The starting design is a nanobody that sits across a helix and the neighboring strands of its target, a DUF2188 domain-containing protein from Bacillales.

Target: MANNKNIQSEEQKQYFKDRAGTDDARFHVVPHDEEGWAVKKEGEEEPEYTAGSQSDAVEEAKRMAEEAGTMAILHNEDGKIEDLLNYEDK

Starting nanobody: EVQLVESGGGLVQAGGSLRLSCAASGFIFRISLMGWYRQAPGKQRVVVASIFDDGGTYYPDSVKGRFTISRDNAKNTVYLQMNSLKPEDTAVYYCAKYDLIALEVDHWGQGTQVTVSS

Predicted starting complex, target first:
């Protein structure tokens, strides 16, 4: 692992973060330490939604992803991707 | 286990071209965000191209118009076509995978040396 892997240009980081302001950004359903489950949009630090159950978080992620015409990416309790719900081209 | 294996580096004369490949495994490639970085001796590792899952790309000005990143989701492979190479492009080139939530590199390949002679 290289010494300088952490150095990213501000321009490149901003380019990736700008995706969060578009309909191409995808929604992740992930475990949340305090609320149980969260829906997070790619590139954003704060959850879009939190719920005590995975099923509630999944339903909201579906709604958001469908509205934006993007994907919902579902993670299991260990944080690994377990399912993909694709609403692109809709 | 995520693995990124670069190939295609070598020695080339200024003005020449090289195509680098990065074979990926251990993750769902078609939804991934990928990049190429380079590190010259004594310098920091810096991005030279990034590619989104949908094919959108980023290049710094230093390589824009000369380098092209592309992906083949059927082969789980990302490419870097380098044209009009200059001695200052001499570096070790690294394939990178981004974490989808943090949008930071979470895995690197071993690197492949590119040397551009005048």
């Amino acid at each position: 692992m290289a010494n300088n892997k952490n150095i990213q240009s501000e321009e490149q980081k901003q380019y990736f973060k700008d995706r969060a302001g578009t309909d191409d950004a995808r929604f992740h359903v992930v475990p949340h330490d305090e609320e149980g489950w969260a829906v997070k949009k790619e590139g954003e630090e704060e959850p879009e939604y939190t719920a005590g159950s995975q099923s509630d978080a999944v339903e909201e992620a579906k709604r958001m992803a469908e509205e934006a015409g993007t994907m919902a990416i579902l993670h299991n309790e260990d944080g690994k991707i377990e399912d993909l719900l694709n609403y692109e081209d809709k | 286990e995520v693995q990124l294996v670069e190939s295609g580096g070598g020695l080339v004369q200024a003005g020449g071209s090289l195509r680098l490949s990065c074979a990926a495994s251990g993750f769902i490639f078609r939804i991934s965000l990928m990049g190429w970085y380079r590190q010259a001796p004594g310098k920091q590792r810096v991005v030279v191209a990034s590619i989104f899952d949908d094919g959108g790309t980023y290049y710094p000005d230093s390589v824009k118009g000369r380098f092209t990143i592309s992906r083949d989701n059927a082969k789980n492979t990302v490419y870097l076509q380098m044209n009009s190479l200059k001695p200052e492009d001499t570096a070790v080139y690294y394939c990178a995978k981004y974490d989808l939530i943090a949008l930071e590199v979470d895995h690197w390949g071993q690197g492949t040396q590119v040397t551009v002679s005048s």

The nanobody's CDR2 lies along the target helix carrying Q12, Y15, F16 and R19. CDR1 covers target M71 and L84, while CDR3 reaches from target F16 to H28 and K40. Numbering is sequential along each chain, with no antibody scheme. All structures and binding effects here are computed, not measured, and may be mistaken.

Each design is made from the best one so far, called the reference.

## Design 1: L103→F

True or false: L103→F changes predicted binding very little.

Result: True. Like leucine, phenylalanine rests against target F16 and G43. It adds contact with target E42 and a backbone hydrogen bond to Q8, with no evident benefit. The reference keeps L103.

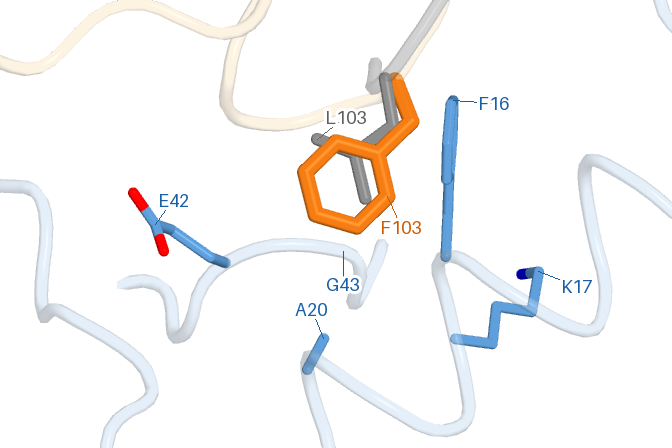
L103→F, with the old side chain gray, the new one orange, and target F16, K17, E42 and G43 blue. In every panel, a dashed line is a polar contact in that particular model; only those that persist from model to model count as bonds in the text.

## Design 2: Y58→W/E104→D

Is Y58→W/E104→D predicted to bind more strongly than the reference?

Result: Yes, and it becomes the reference. Tryptophan meets the same target residues as tyrosine, E11, Q12 and Y15, perhaps covering them more fully. Binder D104 grazes target K13, where glutamate has no steady contact. Binder L33 also gains contact with target F16, and binder S50 hydrogen-bonds to target Q12. This comparison cannot credit either mutation alone.

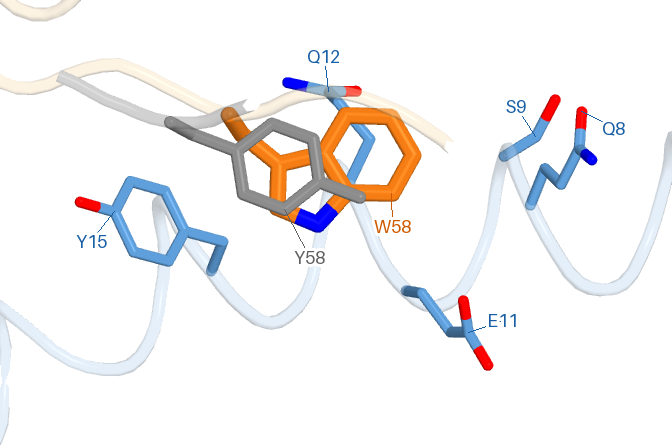
Y58→W beside target E11, Q12 and Y15.

## Design 3: D104→W

How is D104→W expected to fare against the reference?

Result: Much worse. Light contact with target K13 gives way to light contact with Q8, and binder L33, S50 and Y98 lose packing against the helix. The bulky ring may unsettle its neighbors while removing a useful negative charge near the lysine. D104 stays.

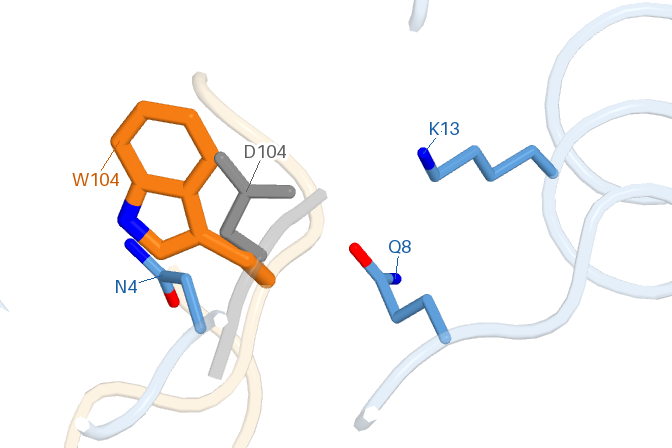
D104→W with target N4, Q8 and K13.

## Design 4: I31→L/L100→M

True or false: I31→L/L100→M makes little difference to modelled binding.

Result: False; it deteriorates sharply. Binder residue 31 retains its contacts with target R26, M71 and L84, and methionine keeps target H28 while adding E42. Binder S50, D53 and Y98 lose some packing, though new polar contacts appear. These shifts do not clearly explain the drop, and neither mutation is kept.

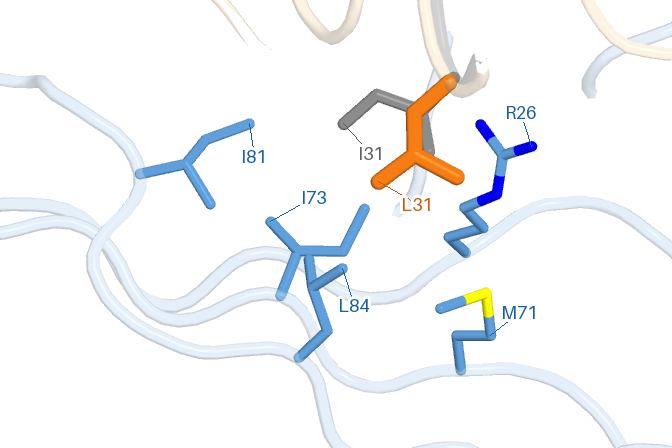
I31→L among target R26, M71, I73 and L84.

## Design 5: F52→Q

Is F52→Q predicted to bind the target more strongly?

Result: Yes, it appears to. Glutamine keeps the ring's contacts with target Y15 and F16 but not R19, and binder I101 gains contact with target H75. A flexible, neutral, polar side chain may suit this stretch of helix better than a rigid ring. Q52 joins the reference.

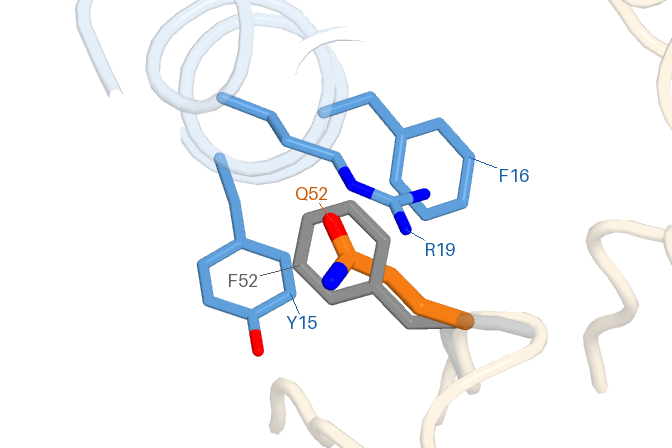
F52→Q beside target Y15, F16 and R19.

## Design 6: W58→F

How does W58→F fare in the prediction?

Result: Far worse. Phenylalanine still touches target E11, Q12 and Y15, while binder I101 loses target H75. With the local partners unchanged, a plausible explanation is that tryptophan's broader ring covers the helix better. The reference keeps W58.

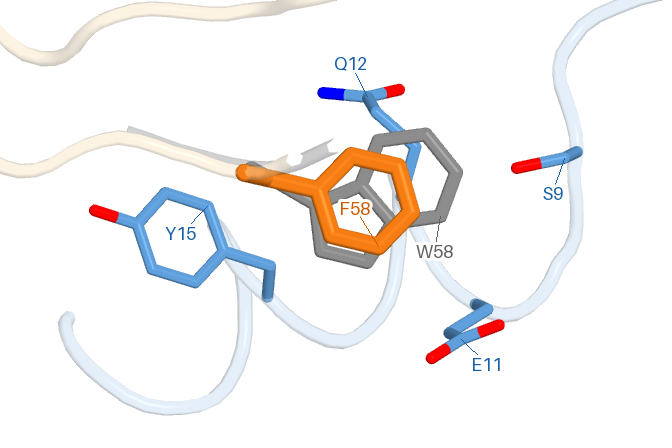
W58→F against target E11, Q12 and Y15.

## Design 7: W58→Y/V105→I

True or false: W58→Y/V105→I leaves predicted binding nearly unchanged.

Result: False; it falls steeply. Tyrosine retains tryptophan's partners, while binder residue 105 trades packing and a backbone hydrogen bond with target N6 for contact with I7. A cost from the smaller ring would fit design 6, but either mutation could contribute. Both are dropped.

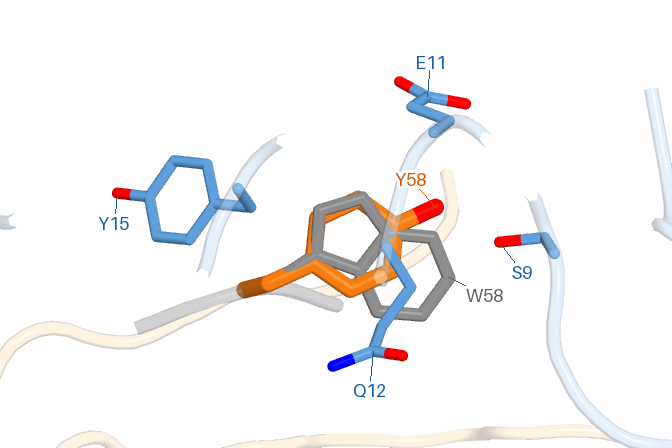
W58→Y against target E11, Q12 and Y15.

## Design 8: I51→V

Is I51→V expected to strengthen binding?

Result: No, it appears comparable. Both residues only brush target F16, so the missing methyl group probably matters little to the interface. I51 stays.

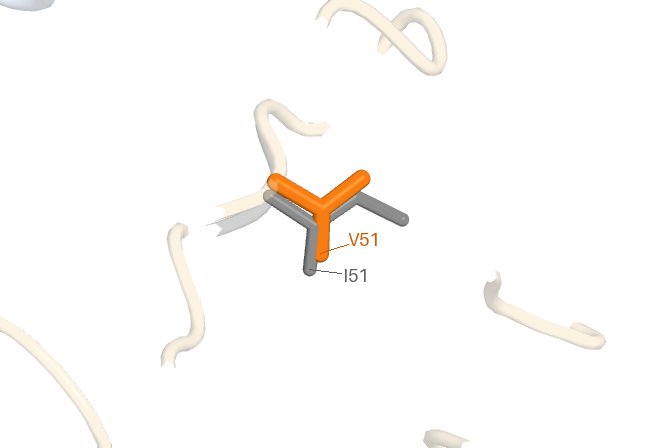
I51→V, with no target residue near enough to draw.

## Design 9: D53→R

How does D53→R compare with the reference in modelled binding?

Result: It fares much worse. Aspartate forms salt bridges with target R19 and R26. Arginine gives up both and puts a positive charge beside R26, a likely repulsion that its new bridge to target E88 apparently cannot offset. D53 is retained.

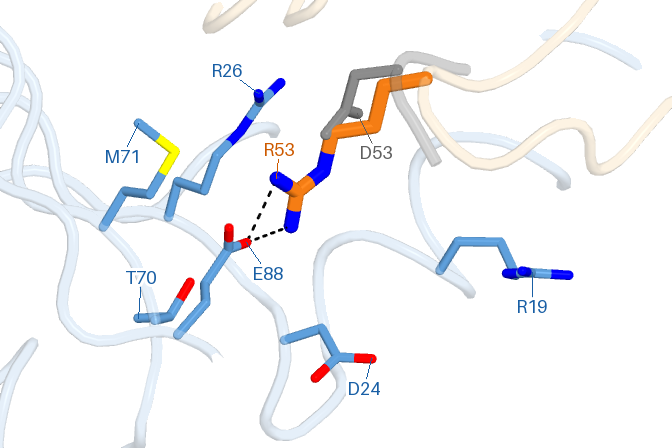
D53→R near target R19, R26 and E88.

## Design 10: L100→Y

True or false: L100→Y has little effect on computed binding.

Result: False; it weakens. Tyrosine keeps target H28, reaches E42 and makes a backbone hydrogen bond with G43, but binder I101 loses target H75. The larger side chain may shift the loop at its neighbor's expense. L100 stays.

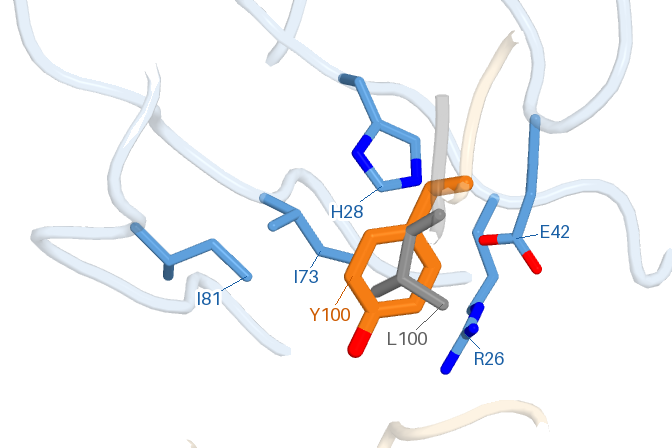
L100→Y among target R26, H28 and E42.

## Design 11: W58→S/I101→N

Is W58→S/I101→N predicted to bind more tightly?

Result: No, it appears to bind far more weakly. Serine holds on to target Y15 but loses E11 and Q12. Asparagine only skims target H28, V30 and H75, where isoleucine nestles. Lost packing at either site could explain the decline, and neither mutation carries forward.

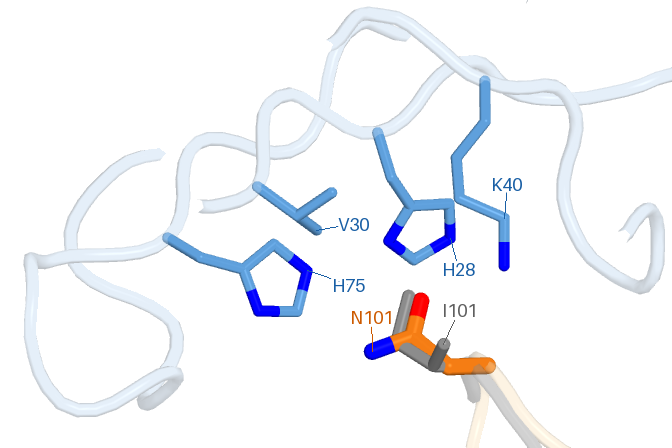
I101→N beside target H28, V30, K40 and H75.

## Design 12: R30→W

How is R30→W predicted to fare against the reference?

Result: It fares better. Arginine hardly reaches target L84, whereas tryptophan lies against both M71 and L84. The broad ring probably helps bury these hydrophobic strand residues. This design becomes the reference.

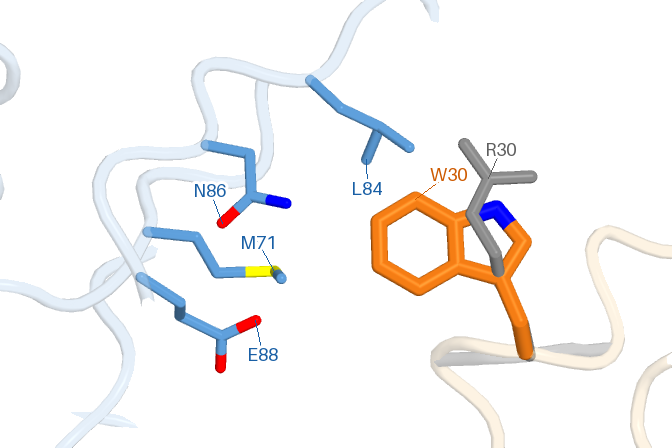
R30→W near target M71, L84, N86 and E88.

## Design 13: Q52→F

True or false: the reversion Q52→F barely alters predicted binding.

Result: False; it deteriorates greatly. In this background both side chains contact target Y15, F16 and R19, but with phenylalanine, binder L33, S50 and D53 lose packing. The ring may keep nearby residues from settling, in line with design 5. Q52 stays.

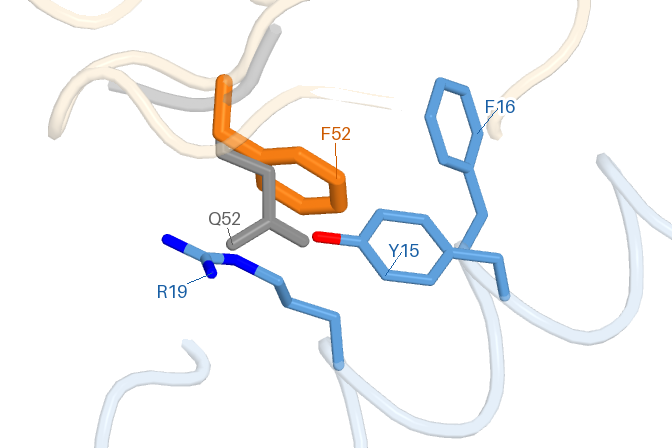
Q52→F beside target Y15, F16 and R19.

## Design 14: L103→S

Is L103→S expected to bind more strongly?

Result: No, it appears much weaker. Leucine spans target K13, F16 and G43, while serine reaches only F16. The salt bridge from binder D54 to target R19 also disappears. A small polar side chain probably leaves this space underfilled, and L103 is kept.

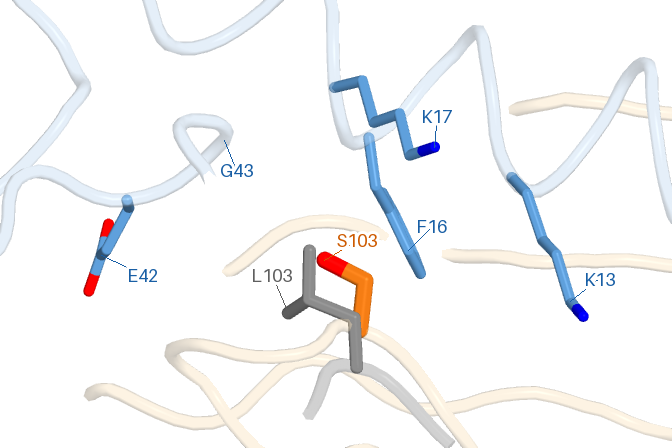
L103→S among target K13, F16 and G43.

## Design 15: Q52→E

Briefly, how does Q52→E fare in the prediction?

Result: Far worse. Glutamate keeps target Y15 and F16 and forms a salt bridge with R19, while binder D54 loses its own bridge to that arginine. Another acid beside binder D53 and D54 may crowd the loop with charges competing for one partner. The reference keeps Q52.

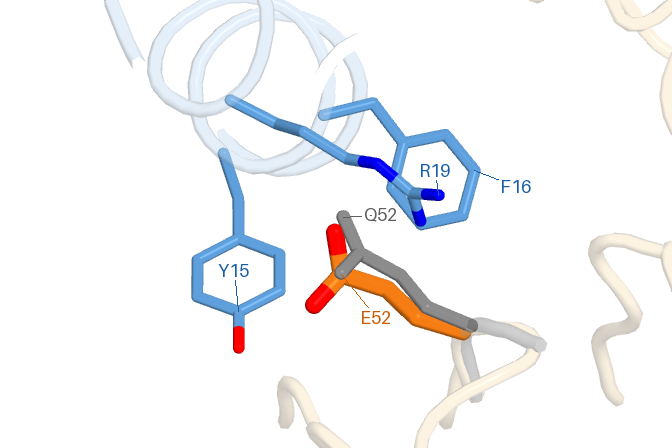
Q52→E beside target Y15, F16 and R19.

## Design 16: L100→K

True or false: L100→K changes modelled binding very little.

Result: False; it drops sharply. Lysine keeps target H28 and forms a salt bridge with E42, but its charge sits near target R26, which loses contacts with binder I31 and D53. Repulsion plausibly outweighs the new bridge. L100 stays.

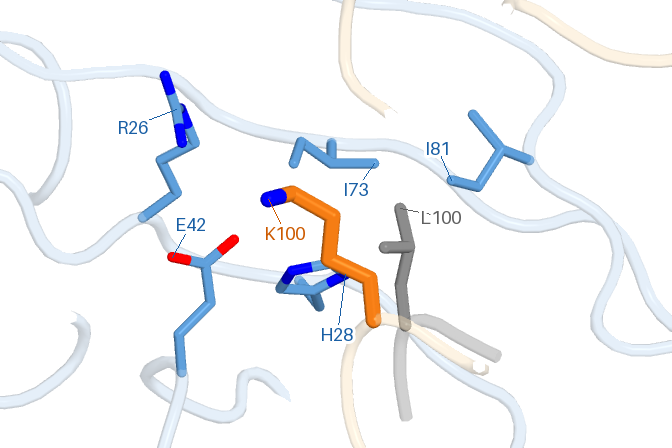
L100→K among target R26, H28 and E42.

## What this target wants

The best design overall is design 12, carrying R30→W/F52→Q/Y58→W/E104→D. It is predicted to bind far better than the start, with a confidently modelled interface.

Final nanobody: EVQLVESGGGLVQAGGSLRLSCAASGFIFWISLMGWYRQAPGKQRVVVASIQDDGGTWYPDSVKGRFTISRDNAKNTVYLQMNSLKPEDTAVYYCAKYDLIALDVDHWGQGTQVTVSS

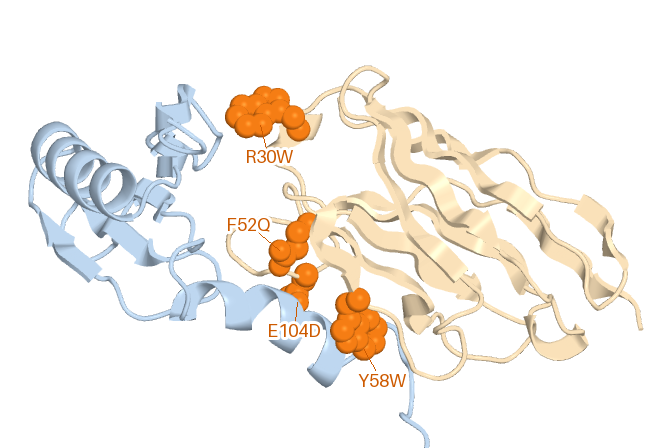
The final complex, with the target pale blue, the binder pale orange and side chains that differ from the start as orange spheres.

On the target helix, the predictions favor a broad aromatic at binder position 58, where tryptophan covers target E11, Q12 and Y15. They prefer neutral glutamine at binder 52, next to an aspartate at 53 that pairs with target R19 and R26. In the final model, binder D54 and D104 add salt bridges to target R19 and K13 respectively, though E104→D is never tested alone.

Elsewhere they favor hydrophobic packing: binder W30 and I31 over target M71 and L84, binder L100 and I101 around target H28, and leucine or phenylalanine at binder 103 against target F16. The case for I31 and I101 is less direct, since each changes only alongside another mutation.

The predictions argue against smaller side chains at binder 58, serine at 103, phenylalanine or another acid at 52, bulky rings at 100 or 104, and positive charge near target R26. A new salt bridge is no guarantee of a gain: those at binder 52, 53 and 100 each come with much weaker predicted binding.